The surface this binder covers is a long, mostly helical stretch of the nucleotide exchange factor GrpE from Methanomassiliicoccales. It runs from a patch of methionines and alanines, past glutamates, isoleucines and valines, to a loop bearing an aspartate. The binder, a 64-residue minibinder, lays two helices along it.

The target sequence is: MTLTLDEELENYRNREAYNRAMEKAIPVAEKIAMEKAMEKAMEEASETIIEEISKVTLNVMDSLDITIDEALGIMDLEEPMRSKVYEKVNEKNSER

The starting binder is: MSEQARVAEEAVREFAADLTPAAREGARRGMSPEEIKEVFRPLKRVFLADLRRRMAEVMREERR

A model of the two together, with the target as the first chain:
Amino acid sequence: MTLTLDEELENYRNREAYNRAMEKAIPVAEKIAMEKAMEKAMEEASETIIEEISKVTLNVMDSLDITIDEALGIMDLEEPMRSKVYEKVNEKNSER
Amino acid sequence: MSEQARVAEEAVREFAADLTPAAREGARRGMSPEEIKEVFRPLKRVFLADLRRRMAEVMREERR
């Protein structure tokens, strides 16, 4: 069964379109996998991370003489990390 | 604890060590909270780039 010239050209175009789509998709897939790995690692290490960020937050509060909310705003933390750091800082403050 | 989690802990400790003196220097210069936030922004970018680099190294080693 022999393809016509027109059929061969159409197959070539389809293969090239697929190749271009795959070239665009591969970096995106790798970025997504990296972001998920970072999320899982941060979550697994969360106790240590909250402790370290809370120490910095206290230092910011003390250095600038500002409230915890102002310090958290400077840190620009997203939830759920912001709430966890808030609780940890209050805990550390009560110990001082 | 996974190797990825250990790398994340190390990166965060280094990040925290960078932020502490930046806050103190900002206070010494009389910078506003908004100005300090703009100093923290590039440090946060450096931290994320470093974390991505370290994570990529770990992921490559585990795929071998």

All structures and binding changes here are computational predictions, not experimental observations. Each round alters the running best, which at first is the starting binder. Residues belong to the binder unless they are called the target's.

How should a variant with asparagine in place of Ser2 rank against the running best? Far below it in predicted binding. Ser2 sits in the loop before the first helix and hydrogen bonds to the target's Glu44, partly through backbone. The variant has no reliable bound pose, so its contacts are unknown, but the longer asparagine may be unable to reproduce that close geometry.

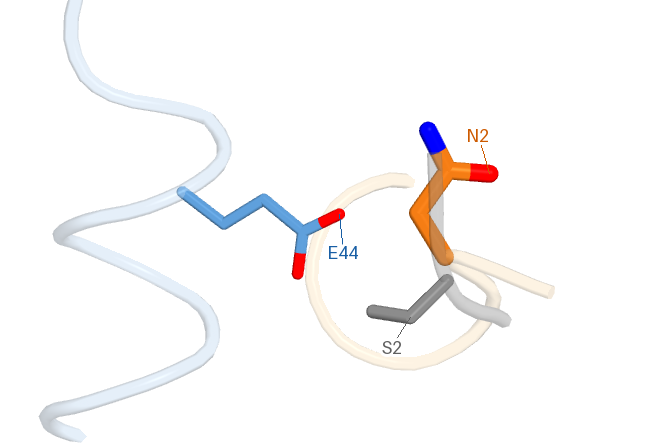
Asparagine in place of Ser2, overlaid on the earlier pose by the target's Glu44, with the old side chain gray, the new one orange and target residues blue. Only one of the repeated predictions is pictured each time, with dashes for its possible hydrogen bonds; the text goes by what most predictions agree on, which may be fewer bonds.

How is the favourability of binding affected by isoleucine in place of Ala8 and leucine in place of Thr20? It is predicted to fall sharply. In the first helix, Ala8 rests against the target's Ala41, and Thr20 against the target's Asn59. No convincing complex emerges afterwards. Crowding at position 8 or the loss of a polar partner at position 20 could be responsible.

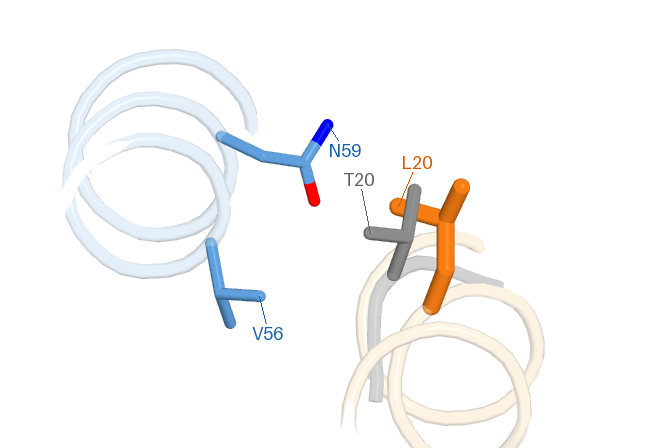
Leucine in place of Thr20, overlaid on the earlier pose by the target's Val56 and Asn59.

Would lysine in place of Ala8 and glutamate in place of Met55 disrupt binding? Yes, severely, according to the prediction. Both original residues touch the target's Ala41, and Met55, in the second helix, also lies against the target's Met34 and Met38. The variant cannot be placed with confidence. Either charge would probably be costly to bury in this nonpolar patch.

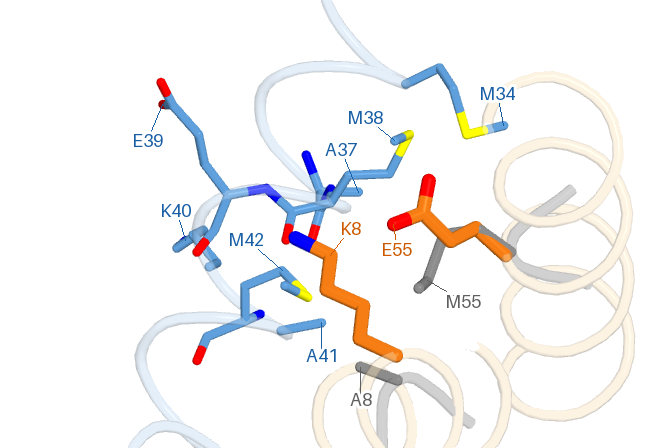
Lysine in place of Ala8 and glutamate in place of Met55, overlaid on the earlier pose by the target's Met34, Met38 and Ala41.

Does methionine in place of Phe15, with histidine in place of Leu51, weaken or strengthen the binder's grip? It greatly weakens the modelled grip. Phe15 in the first helix meets the target's Ile53, while Leu51 in the second meets the target's Met38. The new contacts are uncertain. One substitution trades a rigid ring for a flexible chain and the other adds polarity, and either might loosen a hydrophobic fit.

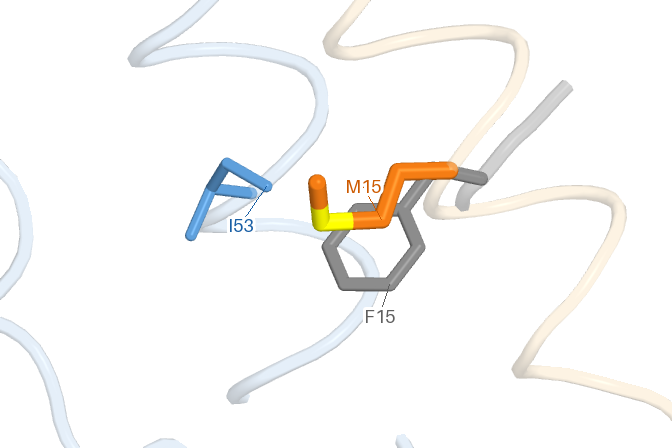
Methionine in place of Phe15, overlaid on the earlier pose by the target's Ile53.

Where does a variant with isoleucine in place of Met55 rank? Above the running best in predicted binding, so the substitution is carried forward. Ile55 keeps the target's Met34 and Met38 but lets go of its Ala41. Elsewhere, Val12 gains the target's Glu52, and Met59 loses the target's Met34. These exchanges do not clearly explain the gain. Perhaps isoleucine, still hydrophobic but less flexible, gives up less freedom on binding.

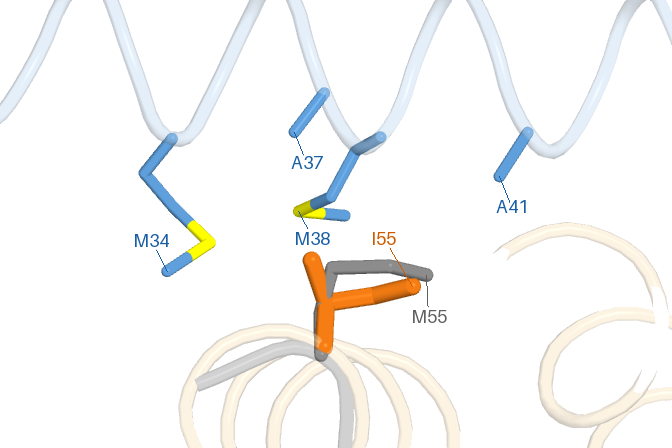
Isoleucine in place of Met55, with the target's Met34, Ala37, Met38 and Ala41.

What happens to the favourability of binding with glutamate in place of Ala8? The computed favourability drops steeply. The close approach to the target's Ala41 gives way to an unsettled pose. Because this substitution comes alone, it shows that position 8 is sensitive in itself, though size and charge are both possible reasons.

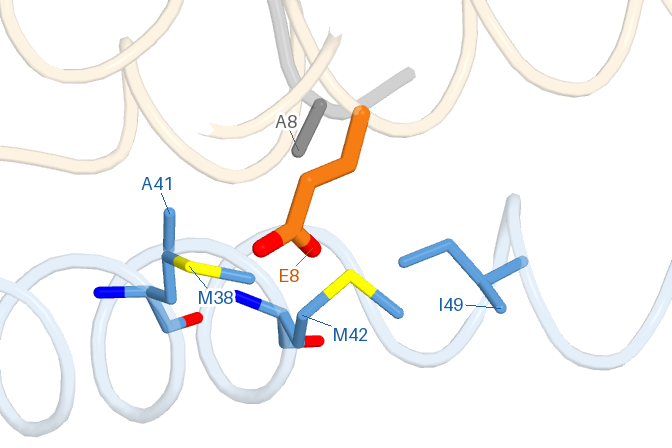
Glutamate in place of Ala8, overlaid on the earlier pose by the target's Met38, Ala41, Met42 and Ile49.

Would tryptophan in place of Leu48 and glycine in place of Ala56 disrupt binding? No, predicted binding improves, and both second-helix substitutions join the running best. Leu48 has no lasting contact with the target, whereas Trp48 lies against the target's Met38. Position 56 only grazes the target's Met34, before and after. Phe47 also gains the target's Met42, and Met59 recovers the target's Met34. A broad aromatic ring suits a methionine surface, which makes tryptophan a plausible contributor, but neither substitution is tested alone.

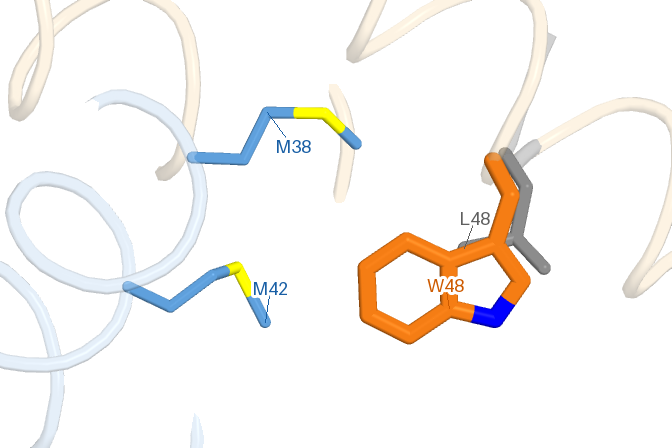
Tryptophan in place of Leu48, with the target's Met38 and Met42.

Is the grip weaker or stronger with valine in place of Ala23 and arginine in place of Pro33? It is predicted to be weaker. In the first helix, Val23 settles against the target's Val60, which alanine only brushes. In the second, Arg33 keeps proline's contact with the target's Ile74, reaches its Ile66 and forms a salt bridge with its Glu70. Lys37, however, stops packing against the target's Asp76. The contacts hardly explain the decline. Valine's poorer fit to a helix, or the loss of proline's rigidity, may outweigh the additions.

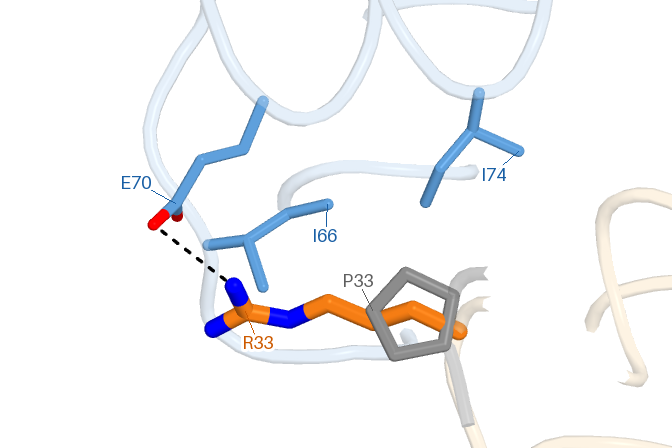
Arginine in place of Pro33, with the target's Ile66, Glu70 and Ile74.

How does tryptophan in place of Phe40 compare with the running best? Its computed binding ranks far lower. Phe40, in the second helix, sits against the target's Val60, Ile74 and Met75, and tryptophan keeps these while adding the target's Val56. Yet Phe15 loses the target's Ile53, Phe47 loses the target's Met42, and Lys44 loses its hydrogen bond to the backbone of the target's Asp76. Glu25 and Arg29 now touch the target's Leu5, while Asp18 comes near a like charge, the target's Glu8. The larger ring seems to shift the whole fit.

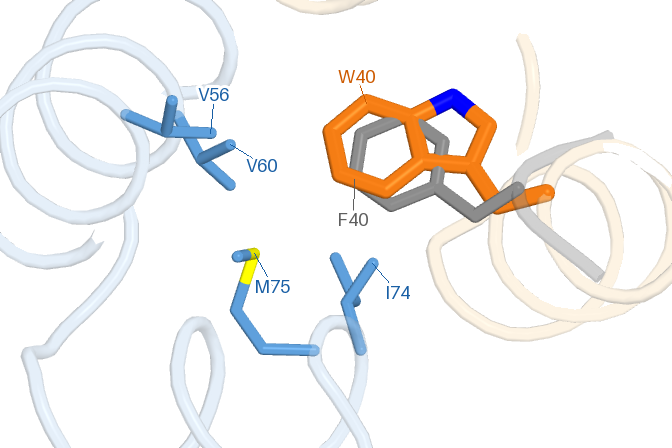
Tryptophan in place of Phe40, with the old binder overlaid on the new pose by the target's Val56, Val60, Ile74 and Met75.

How does the favourability of binding respond to tryptophan in place of Phe40 together with serine in place of Ile55? It goes far down in the prediction, leaving no dependable pose. The tryptophan is already harmful alone. Small, polar serine probably also gives up the packing of Ile55 against the target's Met34, Ala37 and Met38, although its share cannot be separated here.

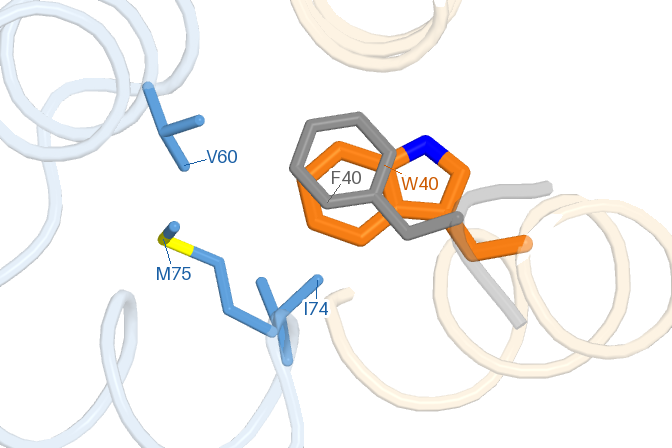
Tryptophan in place of Phe40, with the target's Val60, Ile74 and Met75.

Would isoleucine in place of both Ala5 and Met59 disrupt binding? Yes, the expected loss is large. Ala5, early in the first helix, touches the target's Glu44, and Met59, late in the second, touches the target's Ala33 and Met34. Where the isoleucines would sit is unresolved. Branching near the backbone could crowd the first site or shorten the reach at the second.

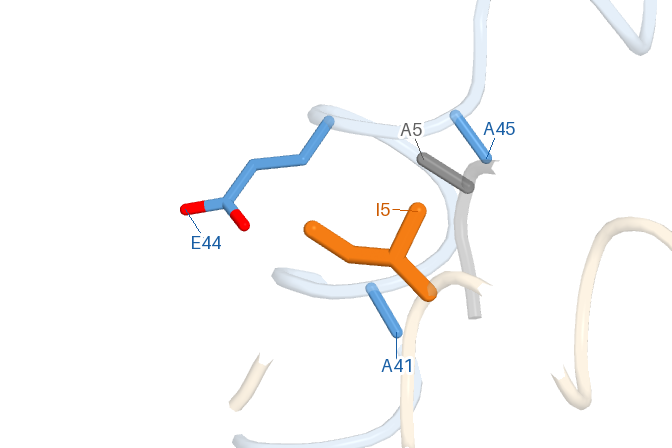
Isoleucine in place of Ala5, with the target's Ala41, Glu44 and Ala45.

Does alanine in place of Arg13, with aspartate in place of Leu51, loosen or tighten the grip? The predicted grip is much looser. Arg13, in the first helix, forms a salt bridge with the target's Glu52, and Leu51 nestles against the target's Met38 and Met42. No trustworthy pose remains. Alanine cannot form that bridge, and aspartate brings charge to a greasy patch, so either could account for the loss.

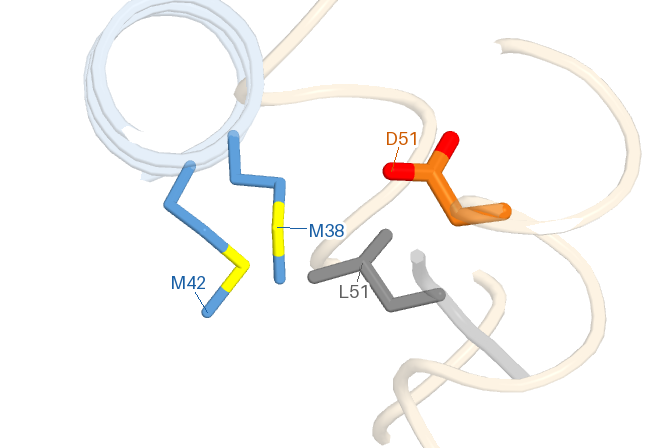
Aspartate in place of Leu51, overlaid on the earlier pose by the target's Met38 and Met42.

How should serine in place of Thr20, with tryptophan in place of Lys44, be ranked? About level in predicted binding, and the running best stays as it is. Thr20 hydrogen bonds to the target's Asn59, which serine only skims. Lys44, in the second helix, bonds to the backbone of the target's Met75 and Asp76 and forms a salt bridge with that aspartate. Tryptophan keeps only the bond to the target's Met75 but leans on its Leu77, while Ala23 gains the target's Val60. New packing may offset the lost polar contacts.

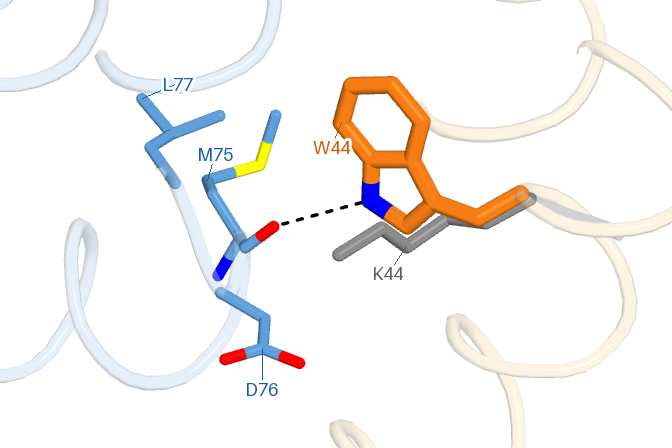
Tryptophan in place of Lys44, with the target's Met75, Asp76 and Leu77.

How is the favourability of binding affected by leucine in place of Val12? It is computed to fall a long way. Val12, in the first helix, fits against the target's Ile49, Glu52 and Ile53, whereas the leucine variant finds no well-defined position. Both side chains are hydrophobic, so the likely difficulty is leucine's extra length and different shape.

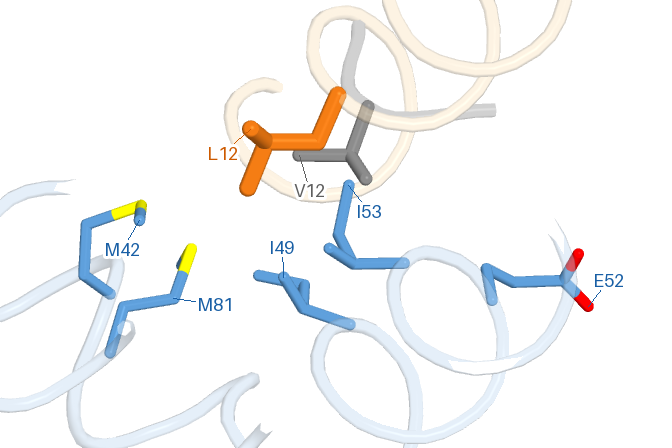
Leucine in place of Val12, with the target's Ile49, Glu52 and Ile53 among the surrounding residues.

Would valine in place of Arg52 disrupt binding? Yes, modelled binding suffers badly. At this second-helix position, both side chains touch the target's Met34 and Met38, and the visible loss is between Phe47 and the target's Met42. That explains little of so large a drop. Arginine's long chain may cover the methionines better, or its charge may suit this acidic target.

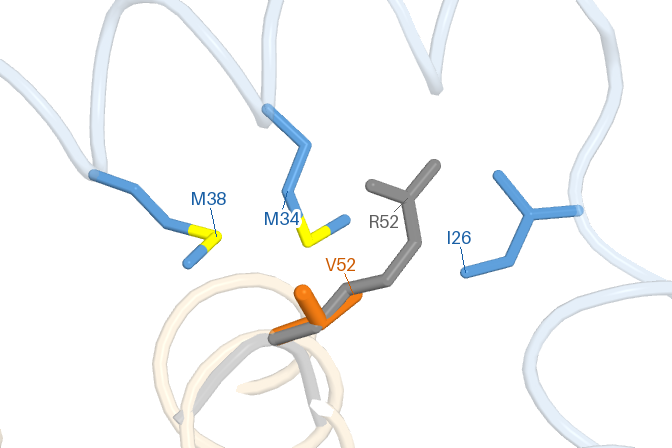
Valine in place of Arg52, with the old binder overlaid on the new pose by the target's Ile26, Met34 and Met38.

Does arginine in place of Ala8 weaken or strengthen the grip? It is predicted to weaken it greatly, and no clear pose replaces the fit against the target's Ala41. Positive and negative side chains have now each done poorly here alone, as have isoleucine and lysine alongside other substitutions. All are larger than alanine, which points to a lack of room.

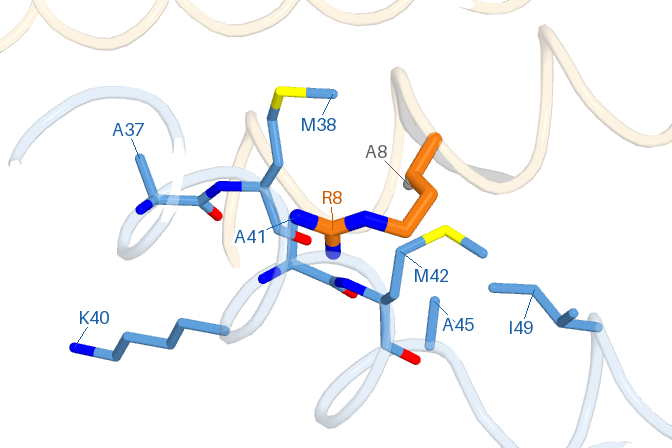
Arginine in place of Ala8, overlaid on the earlier pose by the target's Ala37, Met38, Ala41 and Met42.

Where does a variant with tyrosine in place of Gln4 and phenylalanine in place of Ala5 rank? Far below the running best in expected binding. Gln4, in the first helix, makes only glancing contact with the target's Ala37 and Ala41, while Ala5 rests on the target's Glu44. The new arrangement is uncertain, but bulky rings could hold the helices apart. Both variants that enlarge Ala5 fare badly, although neither isolates it.

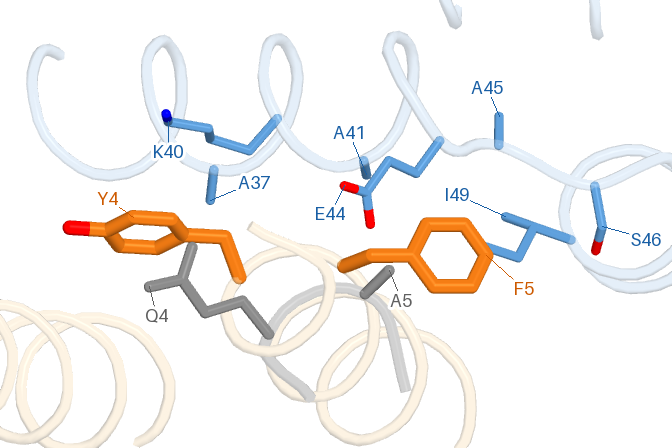
Tyrosine in place of Gln4 and phenylalanine in place of Ala5, near the target's Ala37, Ala41, Glu44 and Ala45.

The best design overall carries isoleucine in place of Met55, tryptophan in place of Leu48 and glycine in place of Ala56. Its predicted binding is far better than the starting binder's, and its interface is modelled with confidence.

Its sequence is: MSEQARVAEEAVREFAADLTPAAREGARRGMSPEEIKEVFRPLKRVFWADLRRRIGEVMREERR

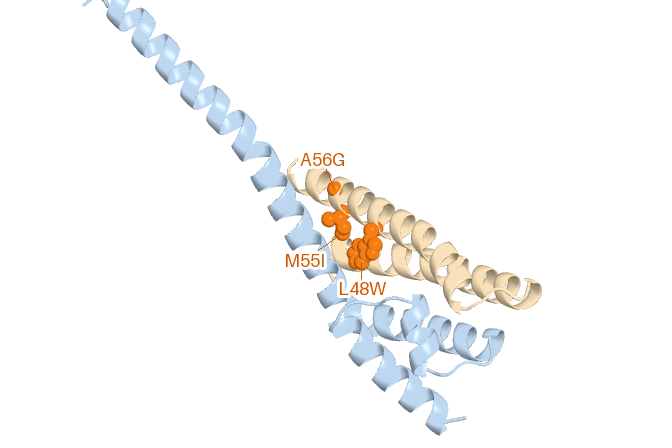
The final complex, with the target pale blue, the binder pale orange and the side chains that differ from the start as orange spheres.

Against this target, the predictions favor hydrophobic cover for its Met34, Met38 and Met42, supplied by Phe47, Trp48, Leu51, Ile55, Met59 and the long stem of Arg52. Beside the target's Ala41 and Glu44 they favor small residues: alanine at position 8, probably alanine at 5, and a hydrogen-bonding serine at 2. Further along, shape appears to matter as much as hydrophobicity, with valine preferred to leucine at 12 and phenylalanine to tryptophan at 40.

The favored design also keeps Phe15 on the target's Ile53, and polar links from Glu9, Arg13, Thr20 and Lys44 to the target's Thr48, Glu52, Asn59 and Asp76 respectively, though positions 20 and 44 tolerate one joint change. The predictions argue against adding bulk where the fit is already close, against valine at 52 and, less directly, against polar or charged replacements at 51 and 55. An added contact is worth judging by whether the rest of the modelled interface stays in place.